# Reading a minibinder's interface with an anti-sigma factor antagonist

The binder covers a largely helical surface on an anti-sigma factor antagonist from Kribbella, where nonpolar side chains lie among polar and charged ones.

Target sequence: MSDELLSLDVQDRGPDLVVTVSGELDFGTTSTFLDATRPLAKSGRPVILDLTGLAFCDSSGLGAFVRLHKQLESTGGRLTLAGPRAQLRSTLELTMLHRILHVRDDLPAPGDA

The starting design is a helical minibinder of 91 residues: SRFMEEHGLTEEDFDEFIEGVLEALRALEIVLYNLARARARGDREAERRAIEDARRVKREILRGFRARFGKQPELLEAAEKIFRAMDEAAQ

Predicted structure:
Amino acid sequence: MSDELLSLDVQDRGPDLVVTVSGELDFGTTSTFLDATRPLAKSGRPVILDLTGLAFCDSSGLGAFVRLHKQLESTGGRLTLAGPRAQLRSTLELTMLHRILHVRDDLPAPGDA
Amino acid sequence: SRFMEEHGLTEEDFDEFIEGVLEALRALEIVLYNLARARARGDREAERRAIEDARRVKREILRGFRARFGKQPELLEAAEKIFRAMDEAAQ
Repeated sequence: MSDELLSLDVQDRGPDLVVTVSGELDFGTTSTFLDATRPLAKSGRPVILDLTGLAFCDSSGLGAFVRLHKQLESTGGRLTLAGPRAQLRSTLELTMLHRILHVRDDLPAPGDA
Repeated sequence: SRFMEEHGLTEEDFDEFIEGVLEALRALEIVLYNLARARARGDREAERRAIEDARRVKREILRGFRARFGKQPELLEAAEKIFRAMDEAAQ
């Protein structure tokens, strides 16, 4: 039985990369998230996180989004957070991180990221 | 980022501000966890301590932001807005 609390699925759409993030992103899982997404940031292409399946995200998870954001900016890519659930969207707004991170309600079409 | 561009902030200023916000959120998460645990156990003394800790942590966070970003009023205003909104949500 898998004991993973975080599941990541990477889809290469050509113009961009989509990472479907499911489960919980917290102190115990952020290193797994960053290890999986760091190589994608090196590609220089936009990366979209599909967060519709992300059930929980604490300050460590928010920190992981910020770190990935900075990595993508340094390589000419862009991070998009797509479909955060209501609690995460409220947290991003409360902390004003939504003004720094690119947040969308829906997964953008290929090439629109 | 748009925030950095709107306020003329360097990448280093942005990094320090975001690190500070994330540290503050973590400190508040710990205190809120302790409060919830105390309430679930019916432990009135632990609950009282957690409430007092929350007040102390908020004061220390704001003092730290004022000390670090007092010469960058846009960052200080952003931090104060964030923590005011968090106080209102906790009410």

All structures and effects on binding described here come from computation rather than measurement, so they may be mistaken. Each step makes one or two changes to the incumbent, the best binder so far, and these carry forward only if the variant replaces it.

## The central face of binder helix 2

Q: Phe17, on binder helix 2, has no stable contact with the target. What does Phe17→Tyr do?

A: The modelled interface improves greatly, and the variant becomes the incumbent. Tyr17 hydrogen-bonds to the backbone of target Thr95, and the binder shifts. Its Phe3, Glu6 and Val21 gain contacts with target Ile100, Arg99 and Thr95, respectively, while its Ile18 and Ile82 each lose one. The added hydroxyl probably favors this new seating.

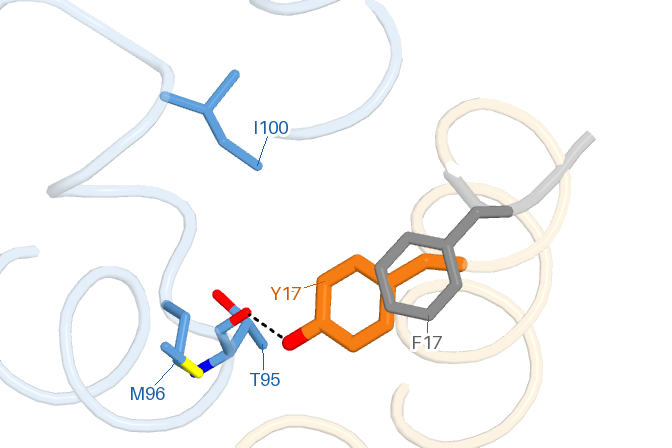
Phe17→Tyr, with the old side chain in gray, the new one in orange, and target Thr95, Met96 and Ile100 in blue. Throughout, dashed lines are the polar contacts of just the one model drawn; the text goes by what most predictions agree on, which may be fewer bonds.

Q: Further along helix 2, Leu22 rests against target Leu62. How does Leu22→Tyr fare?

A: It is expected to reduce affinity sharply. Tyr22 lies against target Gly63 instead, and binder Glu6 loses its salt bridge to target Arg99. Glycine leaves the target's backbone exposed, so a large ring may meet an unyielding surface and displace the binder.

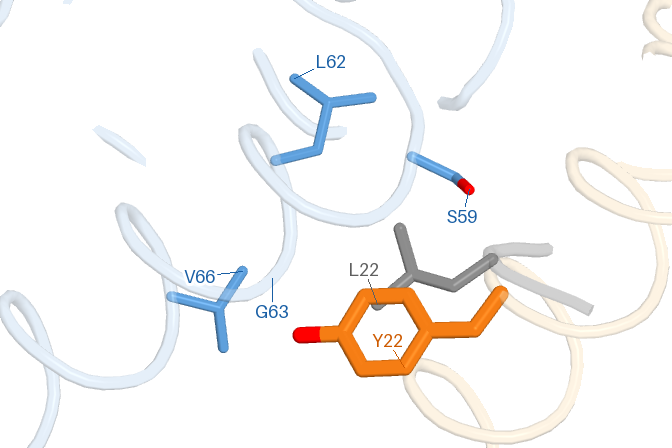
Leu22→Tyr beside target Ser59, Leu62, Gly63 and Val66.

Q: On the same helix, Arg26 grazes target Ser59. Binder Glu29 hydrogen-bonds to that serine's side chain and backbone, and presses against both it and the like-charged target Asp58. What follows from Arg26→Lys with Glu29→Asp?

A: The pair is expected to hurt badly. Lys26 still only brushes the serine, while Asp29 keeps the hydrogen bonds and the nearby negative charge but loses the packing. The shorter acid may retain the repulsion with less to offset it, though the two changes cannot be separated.

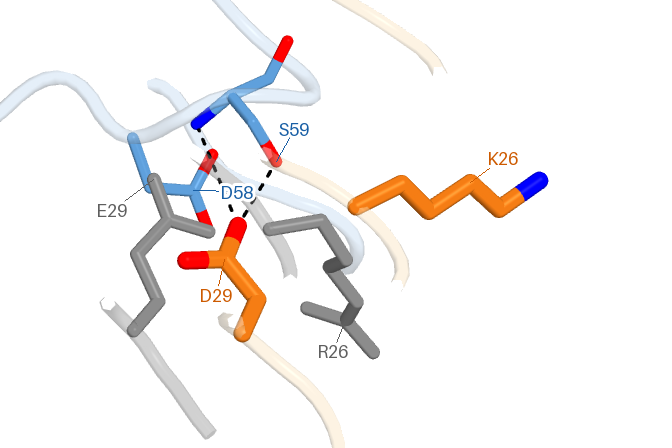
Glu29→Asp and Arg26→Lys near target Asp58 and Ser59.

Q: Phe14 of helix 2 leans on target Ile100, while Ala54 of helix 3 makes no lasting target contact. What happens with Phe14→Ala and Ala54→Gly?

A: Together they are expected to enhance affinity, and both carry forward. Neither new residue holds a target contact, but binder Ile18 now reaches target Leu97 and Ile100. Removing the ring may let this neighbor settle in, although a contribution from Gly54 cannot be excluded.

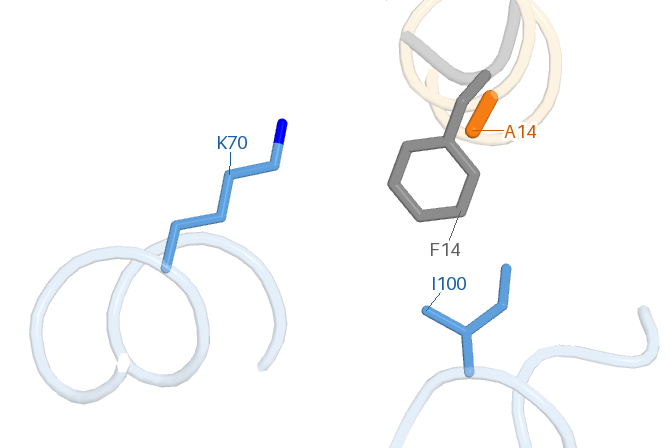
Phe14→Ala with target Lys70 and Ile100.

Q: Binder Leu22 touches target Leu62, and Ile82, on binder helix 4, touches target Leu94. What is the effect of Leu22→Phe plus Ile82→Val?

A: The modelled interface deteriorates severely. No reliable arrangement of the complex emerges, so new contacts cannot be assigned. A poor fit for rings at binder position 22 would agree with the tyrosine result, but the shorter Val82 may also matter.

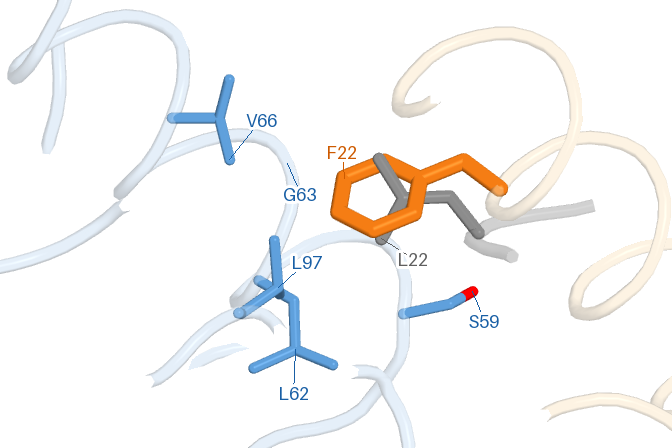
Leu22→Phe among target Ser59, Leu62, Gly63, Val66 and Leu97.

Q: Ile18 of helix 2 nestles among target Val66, Leu97 and Ile100. How does Ile18→Tyr compare?

A: This change is expected to hurt. Tyr18 keeps those partners and adds target Lys70, but binder Leu75 loses target Met96. The nonpolar patch probably suits a compact aliphatic group better than a long ring with a polar tip.

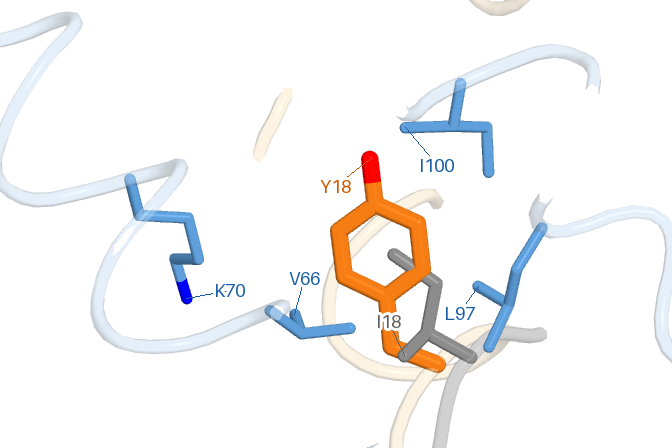
Ile18→Tyr facing target Val66, Lys70, Leu97 and Ile100.

## The polar rim and its surroundings

Q: Glu6 of binder helix 1 forms a salt bridge with target Arg99, and Leu75 of helix 4 contacts target Met96. What comes of Glu6→Asp with Leu75→Thr?

A: The combination is expected to reduce affinity. Asp6 preserves the bridge, whereas Thr75 has no consistent target contact. Uncovering the methionine is the likelier cost, though this step does not isolate it.

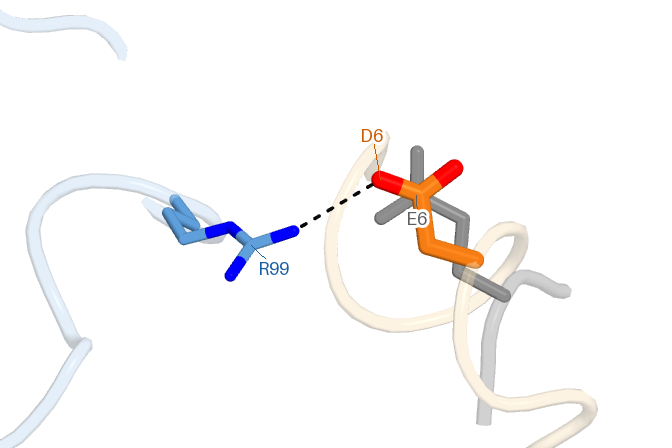
Glu6→Asp opposite target Arg99.

Q: Binder Glu29 hydrogen-bonds to target Ser59 close to the negative target Asp58, and Lys81 of helix 4 lies along target Leu94. What do Glu29→His and Lys81→Asn bring?

A: The modelled interface deteriorates. Asn81 still touches the leucine, but binder Ile82 lets go of it, and His29 finds no stable partner. The lost hydrogen bonds may outweigh any relief from charge repulsion, although either change could be responsible.

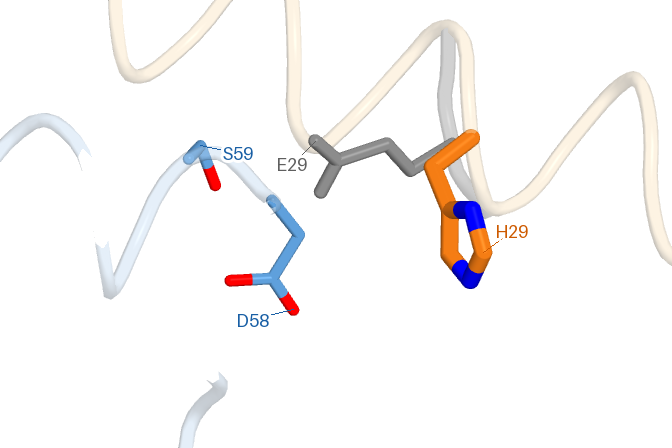
Glu29→His next to target Asp58 and Ser59.

Q: Ala36, later in binder helix 2, has no regular contact with the target. What about Ala36→Gly?

A: Predicted affinity is essentially unchanged, and the incumbent stays. Gly36 is likewise out of contact. Glycine usually destabilizes a helix, but no clear penalty appears here.

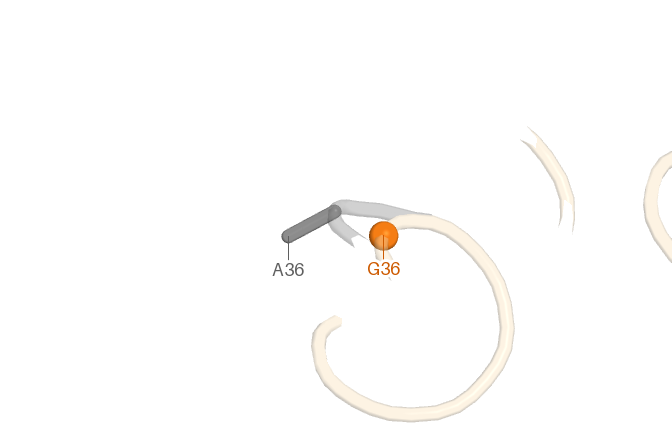
Ala36→Gly, with no target residue near enough to be shown.

Q: Binder Arg26 skims target Ser59, while Glu74 of helix 4 touches target Met96 and forms a salt bridge with target Arg99. How do Arg26→Ser and Glu74→Phe turn out?

A: They are expected to reduce affinity greatly. Ser26 remains at the margin, and Phe74 keeps the methionine contact without the bridge. Binder Leu25 also loses target Thr91 and Thr95, and binder Leu75 loses target Met96. This disturbed packing may explain the result. Both steps that replace Arg26 fare very poorly, so it may matter more than its contacts suggest, but neither tests it alone.

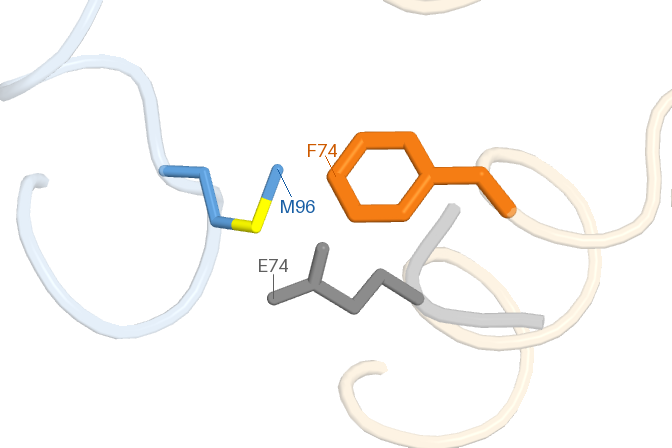
Glu74→Phe by target Met96, with the old binder superimposed on the new pose.

## Around the target's Met96 loop

Q: His7 of binder helix 1 only brushes target Met96 and Arg99, and binder Ala14 has no firm target contact. What results from His7→Phe with Ala14→Leu?

A: The pair is expected to help, giving a new incumbent. Phe7 packs against target Met96 and Leu14 against target Ile100, although binder Glu74 loses its packing and salt bridge. Covering more nonpolar surface plausibly outweighs that loss, but each change's share is unknown.

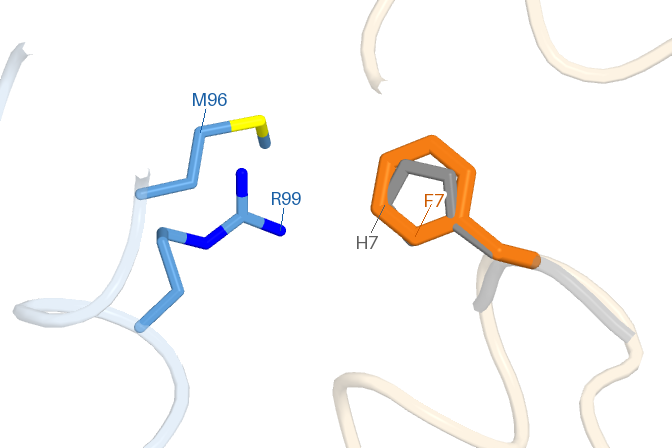
His7→Phe alongside target Met96 and Arg99.

Q: Phe3 of helix 1 spans target Met96, Arg99 and Ile100, and Leu25 of helix 2 sits against target Thr91 and Thr95. What do Phe3→Leu and Leu25→Ser do?

A: With both in place, the modelled interface deteriorates. Leu3 no longer reaches the methionine, and Ser25 makes only glancing contact with target Ser59 and Thr95. Each smaller side chain gives up packing, so both may contribute.

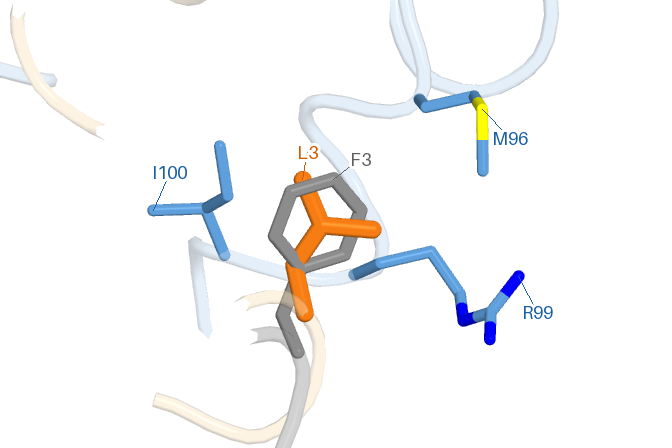
Phe3→Leu with target Met96, Arg99 and Ile100.

Q: Binder Phe7 covers target Met96, and binder Ile82 meets target Leu94. Where do Phe7→Val and Ile82→Lys lead?

A: This step is expected to hurt severely. Lys82 retains the leucine contact and gains a salt bridge with target Glu93, but Val7 loses its hold on the target. Binder Glu11 also approaches the like-charged target Glu73, and binder Tyr17 and Lys81 lose packing. The new bridge apparently cannot make up for these combined costs.

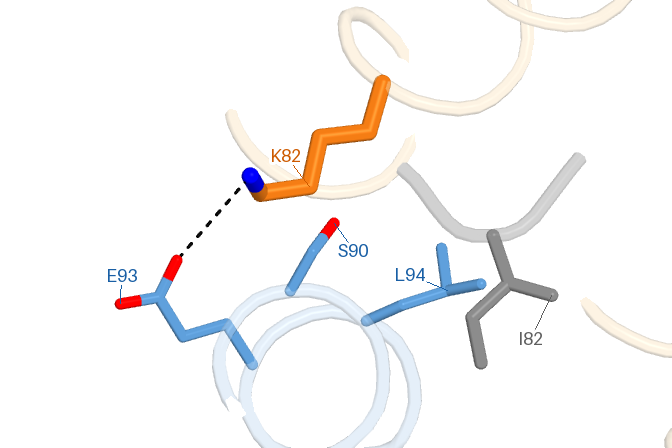
Ile82→Lys near target Ser90, Glu93 and Leu94, with the old binder overlaid on the new pose.

Q: Binder Tyr17 hydrogen-bonds to the backbone of target Thr95 and touches target Ile100. What does Tyr17→Phe do in the present incumbent?

A: The modelled interface holds about level, so Tyr17 stays. Phe17 lacks the hydrogen bond but packs against target Met96 and Ile100. The hydroxyl that mattered so much in the first step now seems dispensable, perhaps because the intervening changes support the binder's position without it.

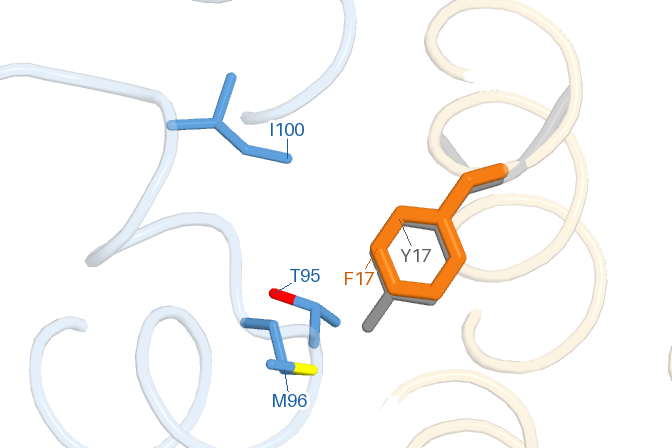
Tyr17→Phe beside target Thr95, Met96 and Ile100.

Q: Ala78 of helix 4 just reaches target Leu94 and Thr95. How does Ala78→Val fare?

A: It is expected to make little difference and is not kept. Val78 packs against target Thr95 and Met96, while binder Leu25 loses target Thr91 and Thr95. The gains and losses may simply cancel.

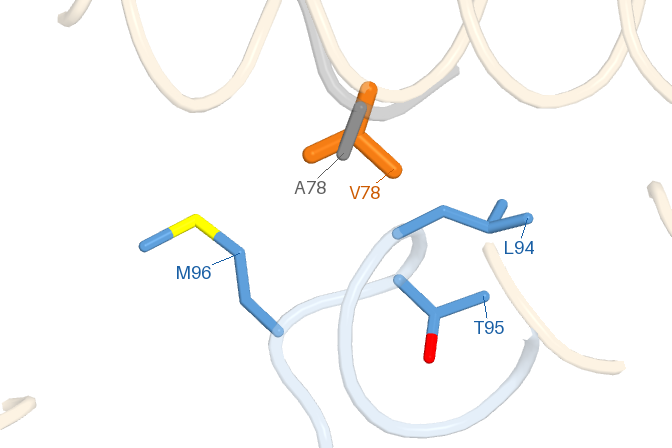
Ala78→Val facing target Leu94, Thr95 and Met96.

Q: Binder Glu74 now only grazes target Met96. What follows when Glu74→Arg reverses its charge?

A: Predicted affinity stays about the same, and the incumbent keeps glutamate. Arg74 touches the methionine just as lightly. With the earlier salt bridge already gone, charge here probably matters little.

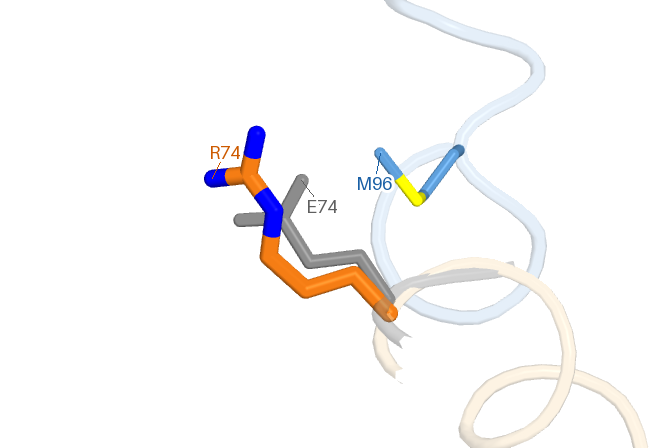
Glu74→Arg near target Met96.

## The whole interface

The best design overall is the incumbent formed by His7→Phe with Ala14→Leu. It differs from the start in carrying Phe7, Leu14, Tyr17 and Gly54, and its modelled interface is far better and confidently predicted.

Final sequence: SRFMEEFGLTEEDLDEYIEGVLEALRALEIVLYNLARARARGDREAERRAIEDGRRVKREILRGFRARFGKQPELLEAAEKIFRAMDEAAQ

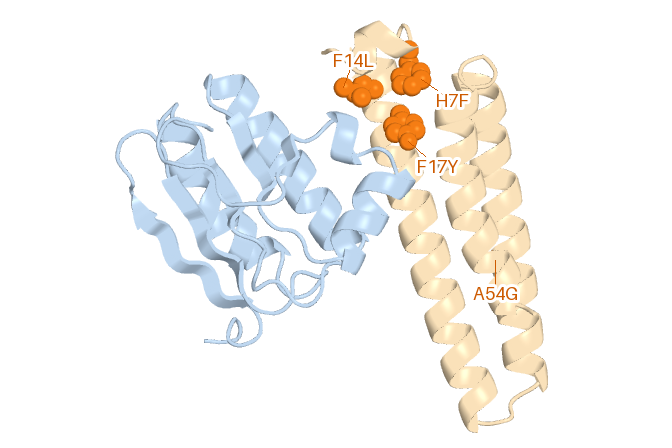
The final complex, with the target in pale blue, the binder in pale orange, and side chains that differ from the start as orange spheres.

The predictions favor nonpolar cover over target Leu94, Thr95, Met96, Leu97 and Ile100. The binder supplies it through aromatic Phe3 and Phe7, aliphatic Leu14, Ile18, Val21, Leu25, Leu75 and Ile82, and a ring at position 17, where the value of tyrosine's hydroxyl depends on the surrounding sequence. Opposite target Leu62 and Val66, they favor the aliphatic Leu22 and Ile18 over bulky aromatics.

At the rim, the favored binder keeps Glu29 for hydrogen bonds to target Ser59, with its own Arg26 nearby. Its acids at positions 6 and 15 pair with target Arg99 and Lys70.

The predictions argue against rings at binder positions 18 and 22. More tentatively, because the evidence comes from paired changes, they also disfavor replacing Arg26 or Glu29, and putting smaller or polar side chains at binder positions 3, 7, 25, 75 and 82.